A binder for this site on pyridoxamine 5'-phosphate oxidase has to satisfy several kinds of chemistry at once. Hydrophobic side chains lie among charged ones, and the strands and loops present backbone groups that can hydrogen-bond. Covering the greasy parts is generally favorable, but any polar group that loses its water in the process needs a new partner.

Target sequence: MRGSDCLPYCERMAFDPSDVPAFVAFVRAEAQGVVATVSPSGAPEAALVGIAALDDGTLVFDTLVGSRKAENLRHDHRIAVVIGTDGAVSAQIDGFGTIVRGTLREEYGGAYNEQFPGSRALDPDFAVVVVRPAWVRVYDASATPARVTESRW

Starting design, a helical minibinder of 70 residues: MPRFTPEEIREIFRRLEKGDLNAAFRIADKAKTPEERRALLALVEAQGEPTSEAGKKALRLFKEALEQWR

The two are predicted to dock like this:
Amino acid sequence: MRGSDCLPYCERMAFDPSDVPAFVAFVRAEAQGVVATVSPSGAPEAALVGIAALDDGTLVFDTLVGSRKAENLRHDHRIAVVIGTDGAVSAQIDGFGTIVRGTLREEYGGAYNEQFPGSRALDPDFAVVVVRPAWVRVYDASATPARVTESRW
Amino acid sequence: MPRFTPEEIREIFRRLEKGDLNAAFRIADKAKTPEERRALLALVEAQGEPTSEAGKKALRLFKEALEQWR
Repeated sequence: MRGSDCLPYCERMAFDPSDVPAFVAFVRAEAQGVVATVSPSGAPEAALVGIAALDDGTLVFDTLVGSRKAENLRHDHRIAVVIGTDGAVSAQIDGFGTIVRGTLREEYGGAYNEQFPGSRALDPDFAVVVVRPAWVRVYDASATPARVTESRW
Repeated sequence: MPRFTPEEIREIFRRLEKGDLNAAFRIADKAKTPEERRALLALVEAQGEPTSEAGKKALRLFKEALEQWR
């Protein structure tokens, strides 16, 4: 699913990866990304998910409790995320994913549902995953030559 | 089991109070087993309760993550 519905076309601007508000705006505009998780045997596995962002740069997505993503995160909390898969600017994130429970689940799942009206992240068969970005890299192919910047969070 | 100095424990708490989870986890990284993480968490919680809403949420997420991570 595309992020925002811009008319006619929306070009996402490059941003400083240490600028958390800019990162959040970029993620919210894109609204989806590819997450990569690690299987119990150490294999990389990737999937497209809707991604919400909180003001502090925390990312949230939901997934079925029995999904491979959820199973992988129970064994290995490392996660990578790519956002901006169809434009000249993309963000690459390394971080850690936690399946949250209880009041944390209510808070983060609620925030996800607010950003994606109609979502059912708080239904019992969904897990709410909180991603803590630790490293963000911005690739800007609109520049000549292409620019790469990164920041440790 | 890794040794954490009292200053490292206080610094973890200070970082959580400010909502800086990544800084807290960088210090906590040397706790590699569930047992080490539980011991660390007990020491951090002994510092007191966070006074800000951001700190309270950060501590809850810190606990949840440490309890789940292998």

All structures and binding effects described here are computed predictions, so experiments might tell a different story. Each variant makes one or more swaps in the binder and is compared with the running best, which at first is the starting design.

Swapping Q to E at position 68 makes the modelled interaction much weaker. In the starting design, this glutamine on the binder's fourth helix hydrogen-bonds to the backbone of target I99. With glutamate, no reliable bound arrangement is predicted. The two side chains are nearly the same shape, but a carboxylate cannot donate a hydrogen bond and is costly to bury, which may explain the result. The starting design stays.

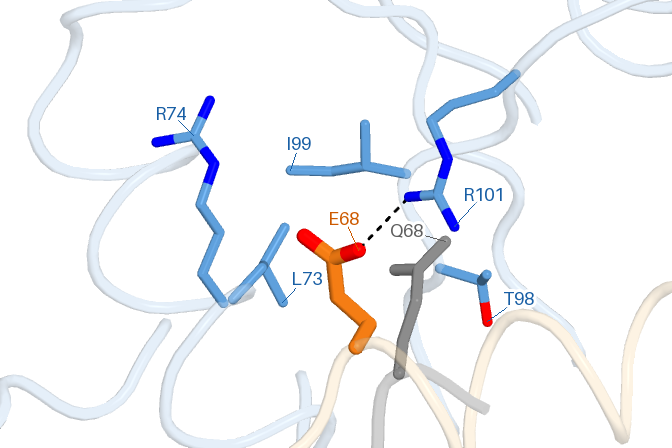
Q to E at binder position 68 near target T98, I99 and R101, with the old side chain gray, the new one orange and target residues blue. Here and below, any dashes link polar atoms that lie close in one sampled model; the discussion ignores those that don't recur across predictions.

With W to L at position 69, the modelled interaction gets stronger. The tryptophan, in the loop after the fourth helix, rests against target H77 and F96, whereas leucine sits against D76 and H77. Binder F25 now reaches H77 and F96, and binder L61 trades target V130 for L104. Removing the large ring plausibly lets the binder's second helix settle onto this patch. L69 is carried forward.

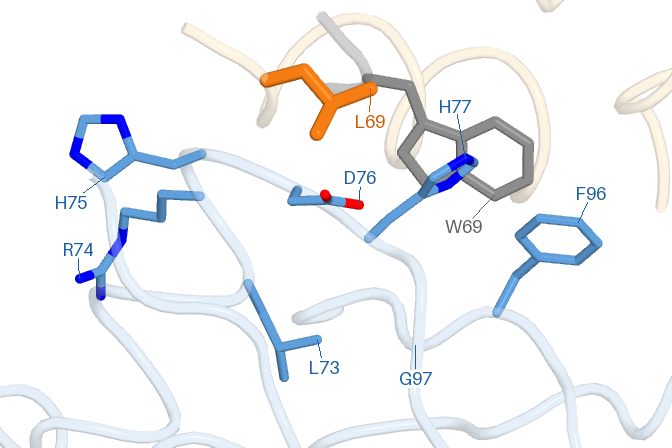
W to L at binder position 69, with target D76, H77 and F96.

The next variant, K to A at position 18, leaves the modelled interaction about the same. Neither side chain makes lasting contact with the target from this spot on the first helix. Binder Q68 gives up hydrogen bonds to the backbone of target L73 and G97 and leans on I99, with no evident net effect. The running best keeps K18.

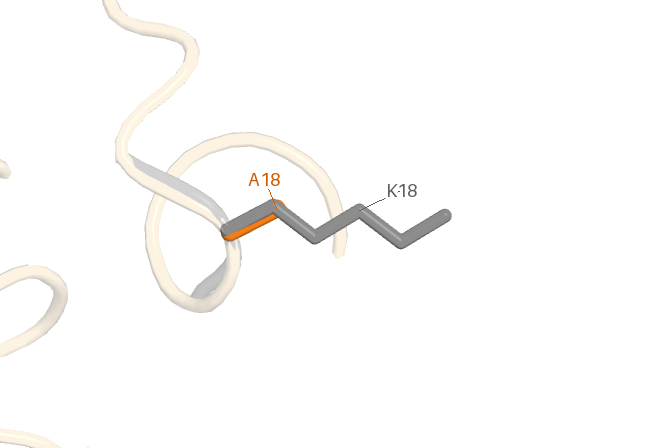
K to A at binder position 18, with no target residue near enough to draw.

Combining F to V at position 25 with Q to E at position 68 weakens the modelled interaction greatly. In the running best, F25 covers target H77 and F96, while Q68 touches T98 and bonds to the backbone of L73, G97 and I99. The variant cannot be placed on the target with confidence and is dropped. Glutamate did similar damage alone, so this says little about valine.

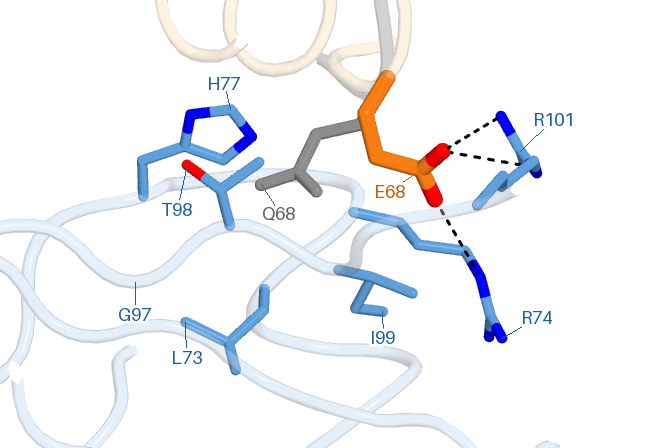
Q to E at binder position 68, with target L73, G97, T98 and I99.

After a swap of L to I at position 69, the modelled interaction is weaker. Isoleucine keeps target H77 but misses D76. Nearby, binder E67 loses its salt bridge to target R101, and binder R70 comes off target R74. These isomers differ only in where they branch, so shape seems to matter here beyond hydrophobicity. Leucine remains.

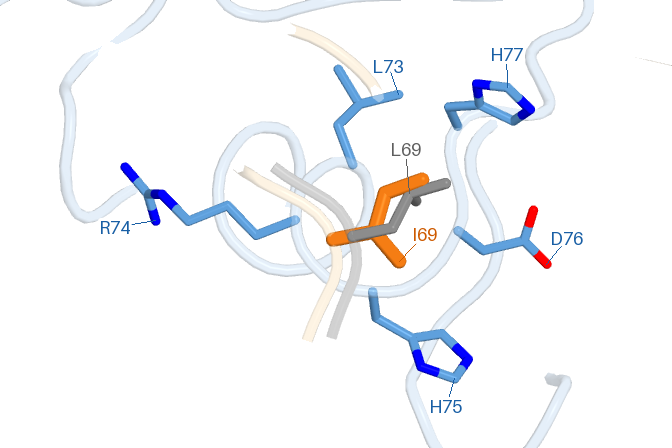
L to I at binder position 69, beside target R74, D76 and H77.

A variant with F to M at position 25 and L to A at position 43 gives a much stronger modelled interaction. Methionine meets the same target residues as phenylalanine, H77 and F96, but its neighbors on the second helix do more. Binder D29 gains a hydrogen bond to H77, and binder N22 lies against target R132 and bonds to its backbone. Position 43, on the third helix, has no persistent target contact before or after. This variant alone cannot divide the credit, and both swaps enter the running best.

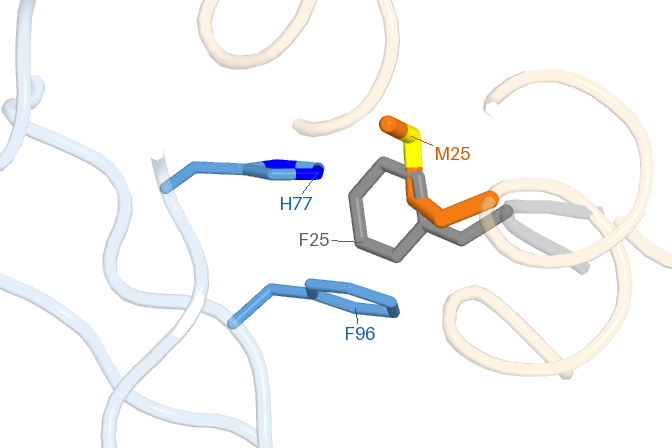
F to M at binder position 25, with target H77 and F96.

Going back from M to F at position 25, with A43 still in place, makes the modelled interaction weaker. The ring still meets target H77 and F96, and binder L21 picks up target R132, but the contacts just gained by N22 and D29 disappear. Methionine therefore earns at least part of the previous gain, perhaps because an aromatic ring keeps the helix from seating as well. M25 is retained.

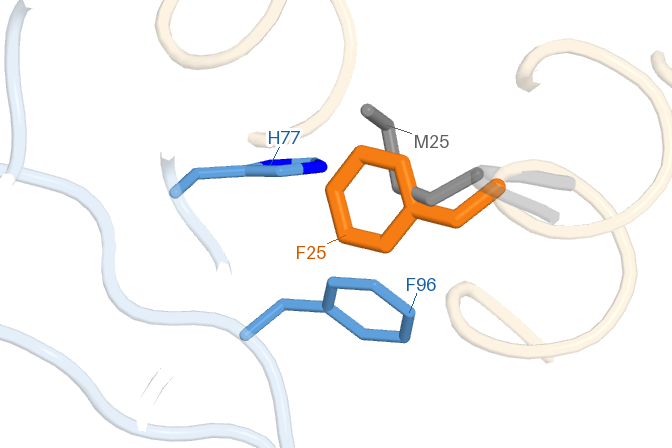
M to F at binder position 25, beside target H77 and F96.

The modelled interaction becomes far weaker with L to M at position 69. Methionine keeps target D76 and H77 and adds H75, which binder R70 also reaches, while the bond from binder D29 to H77 is lost. The longer side chain may shift the binder's tail against this target loop. Touching more residues need not mean fitting better, and the running best keeps leucine.

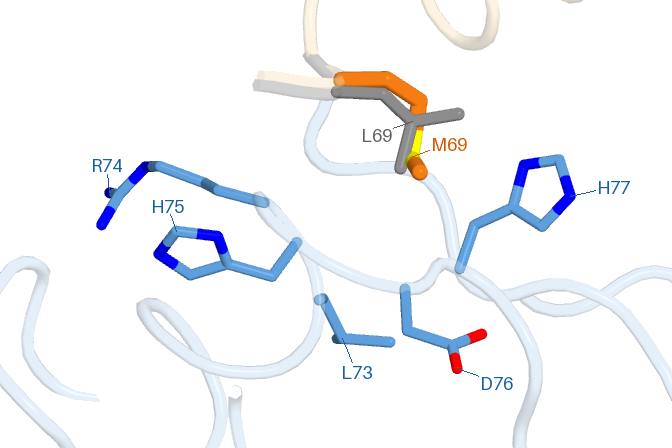
L to M at binder position 69, with target H75, D76 and H77.

Swapping L to F at position 21 strengthens the modelled interaction. In the running best, this leucine on the second helix has no stable hold on the target, whereas phenylalanine reaches both F96 and R132. A broad, flat ring suits aromatic and arginine neighbors alike, a likely source of the gain. Binder N22 moves from target R132 to F96 and the backbone of W153, and binder R26 adds a bond to the backbone of A134. Although binder E64 loses its salt bridge to target R101, F21 joins the running best.

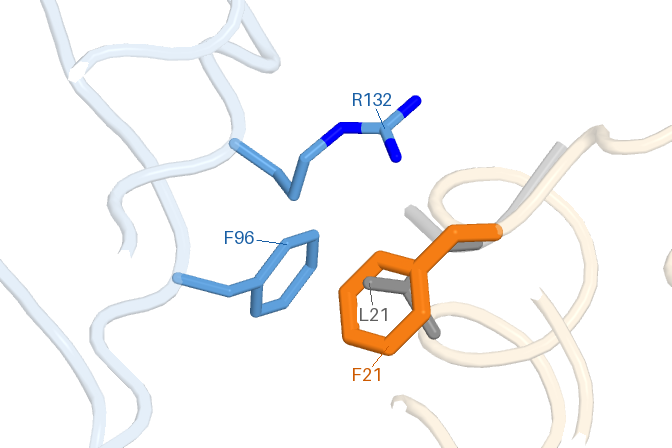
L to F at binder position 21, with target F96 and R132.

When D to A at position 29 accompanies R to D at position 70, the modelled interaction gets weaker. Alanine cannot make the hydrogen bond from D29 to target H77. Binder R70 lies along target R74 despite their like charges, with a hydrogen bond joining their backbones. Aspartate looks like the better electrostatic partner, yet forms no lasting contact. Either loss could be responsible, and neither swap is kept.

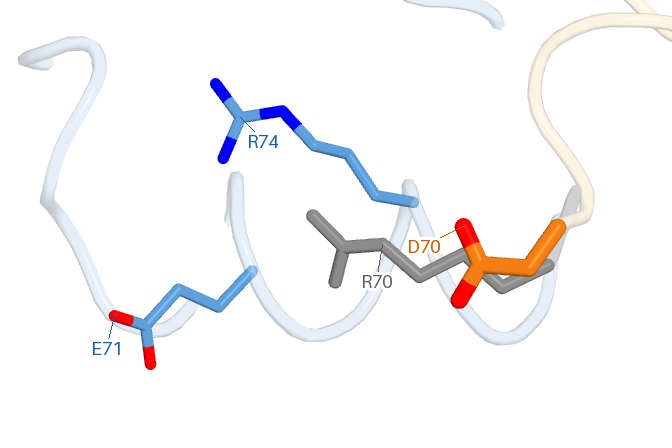
R to D at binder position 70, near target E71 and R74.

A much weaker modelled interaction follows from Q to W at position 68. Glutamine nestles against target L73 and T98 and bonds to the backbone of L73, G97 and I99. Tryptophan gives all of this up and rests on R101, while binder L61 loses target L104. The indole is probably too large for the niche and cannot both donate and accept hydrogen bonds as an amide does. Q68 stays.

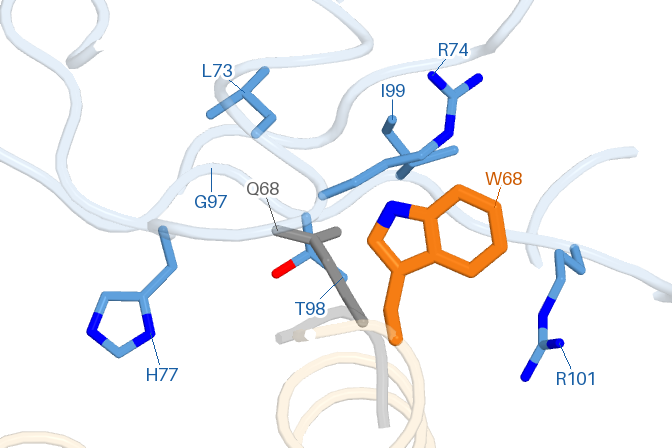
Q to W at binder position 68, among target L73, G97, T98, I99 and R101.

With K to V at position 57, the modelled interaction weakens. This lysine on the fourth helix forms a salt bridge with target E107, while the short, uncharged valine only grazes Y108. Binder E64 regains its salt bridge to target R101 but loses its bond to that residue's backbone, and binder D29 lets go of H77. Losing the charge pair with E107 is the simplest explanation, and lysine is kept.

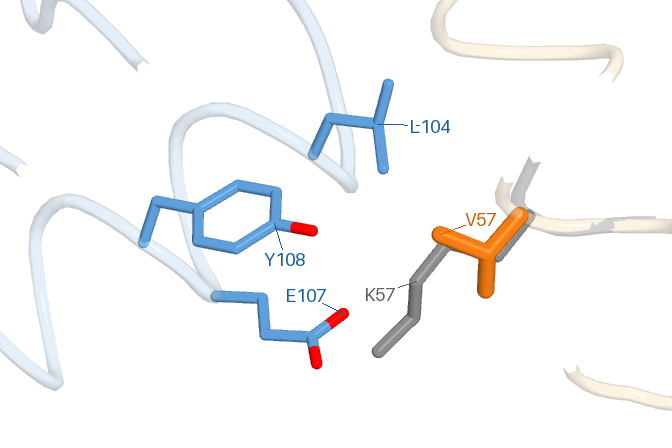
K to V at binder position 57, with target L104, E107 and Y108.

The variant carrying R to L at position 26 has a far weaker modelled interaction. Binder R26 lies against target R152, so removing its positive charge might seem helpful. However, it also hydrogen-bonds to the backbone of target A134 and W153. Leucine offers only a hydrophobic contact with F96, and binder D29, L61 and Q68 each lose a contact as well. The backbone bonds apparently outweigh any repulsion, and R26 remains.

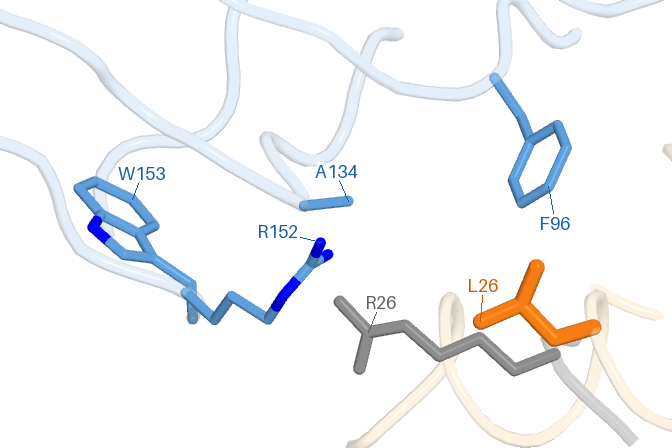
R to L at binder position 26, with target F96, A134, R152 and W153.

Together, F to I at position 21 and L to A at position 61 make the modelled interaction much weaker. F21 had covered target F96 and R132, and L61, on the fourth helix, had filled the space among target T98, L104, V130 and R132. With both side chains smaller, no dependable complex is predicted. Lost packing from both helices is the likely cause, though the share of each swap is unknown. Both are discarded.

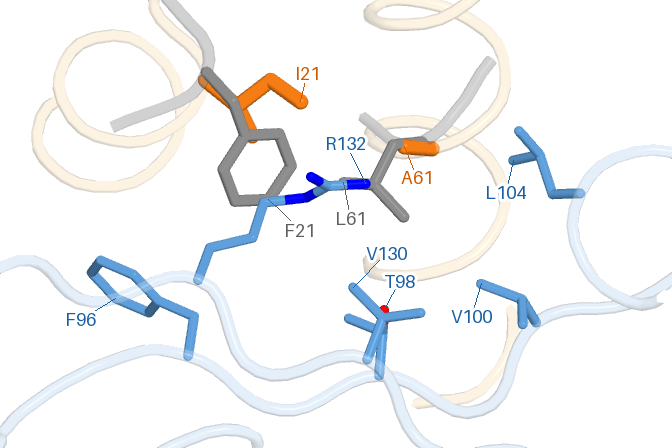
F to I at binder position 21 and L to A at position 61, with target F96, T98, L104, V130 and R132.

For M to Y at position 25, the modelled interaction is far weaker. Tyrosine still touches target H77 and F96, but H77 loses its bond to binder D29, bonding instead to the backbone of binder A65 and touching Q68. Q68 also loses its grip on target L73. As with phenylalanine, a ring seems to crowd this spot, and the hydroxyl may add to the disturbance. The running best is unchanged.

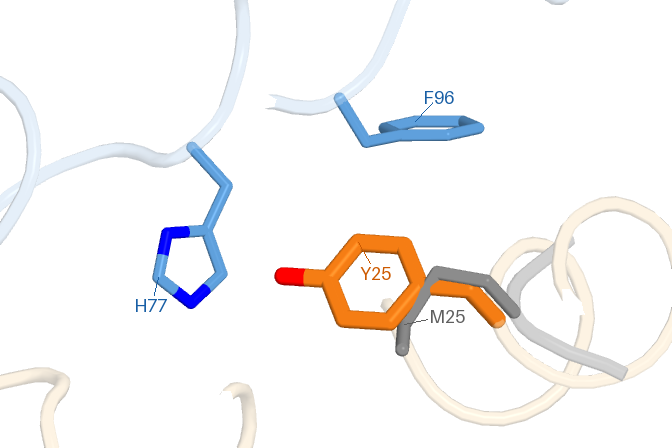
M to Y at binder position 25, next to target H77 and F96.

Swapping F to M at position 21 sharply weakens the modelled interaction. Where the ring sat against target F96 and R132, methionine merely brushes T98 and R132. Binder N22 loses target F96 and W153, and binder M25 loses H77. Taken with the earlier leucine, this suggests that position 21 benefits from a ring that also steadies its neighbors. F21 stays.

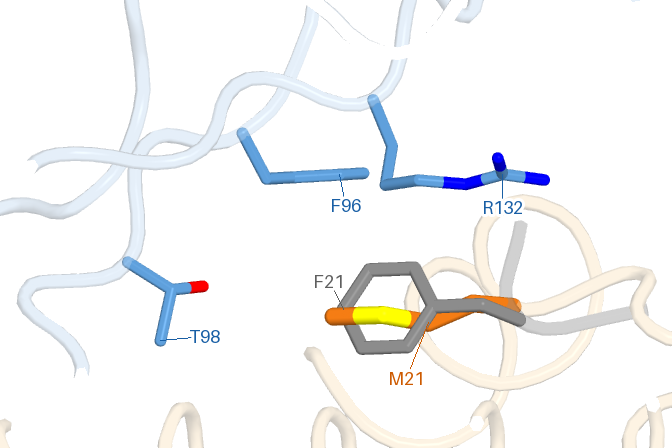
F to M at binder position 21, with target F96, T98 and R132.

The modelled interaction is essentially unchanged by M to I at position 25. Isoleucine keeps the contacts with target H77 and F96, and binder Q68 adds one with R74. Neither the sulfur nor the flexibility of methionine appears essential, since another medium-sized, nonaromatic side chain does about as well. The running best keeps methionine.

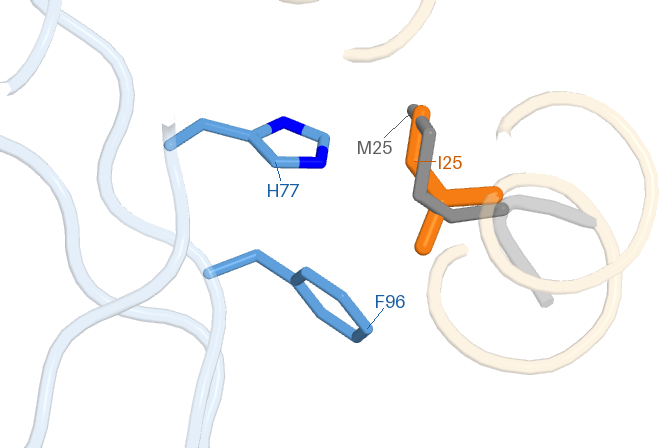
M to I at binder position 25, with target H77 and F96.

A swap of K to L at position 57 leaves the modelled interaction weaker. Leucine gives up the salt bridge to target E107 for glancing contact with L104 and Y108. Binder R60 takes over the pairing with E107, but binder L61 slips off target T98 and V130, and binder M25 off H77. As with valine, hydrophobic surface seems a poor substitute for the charge at this position, so K57 is kept.

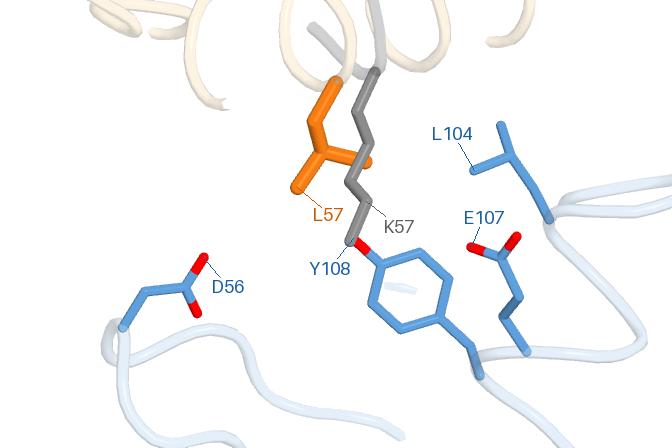
K to L at binder position 57, near target L104, E107 and Y108.

The best design overall carries L to F at position 21, F to M at position 25, L to A at position 43 and W to L at position 69. Its modelled interaction is much stronger than that of the starting design, and its interface is predicted with confidence.

Final sequence: MPRFTPEEIREIFRRLEKGDFNAAMRIADKAKTPEERRALLAAVEAQGEPTSEAGKKALRLFKEALEQLR

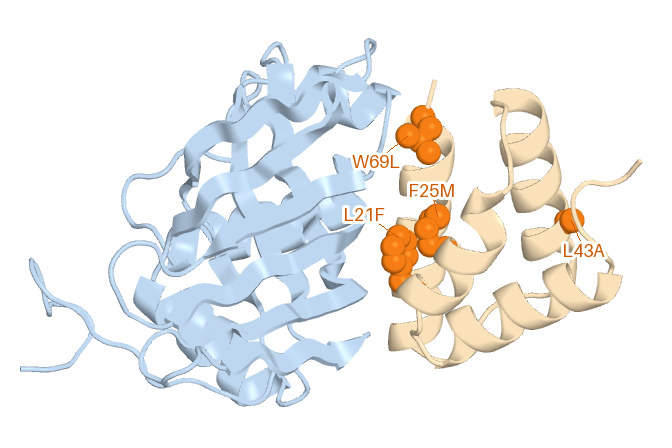
The whole final complex, with the target pale blue, the binder pale orange and the side chains that differ from the start shown as orange spheres.

Against this target, the predictions favor two helices that combine well-fitted hydrophobic side chains with hydrogen bonds to the target's backbone. On the binder's second helix, they favor phenylalanine at position 21, against target F96 and R132, and a medium-sized, nonaromatic residue such as methionine or isoleucine at position 25, against H77 and F96. Arginine is preferred at position 26, where it reaches the backbone of A134 and W153. Binder N22 and D29 add hydrogen bonds, though neither is tested alone.

On the fourth helix and tail, the predictions favor glutamine at position 68 for the backbone of target L73, G97 and I99, lysine at position 57 opposite E107, and leucine at position 69 against D76 and H77. Binder L61 and R70 also look worth keeping, although the evidence comes from paired swaps. The choices to avoid are an acid or a bulky ring at position 68, aromatic rings at position 25, loss of the ring at position 21, and tryptophan, isoleucine or methionine at position 69. The predictions also discourage trading the charged side chains at positions 26 and 57 for hydrophobic ones, even where a like charge sits close by.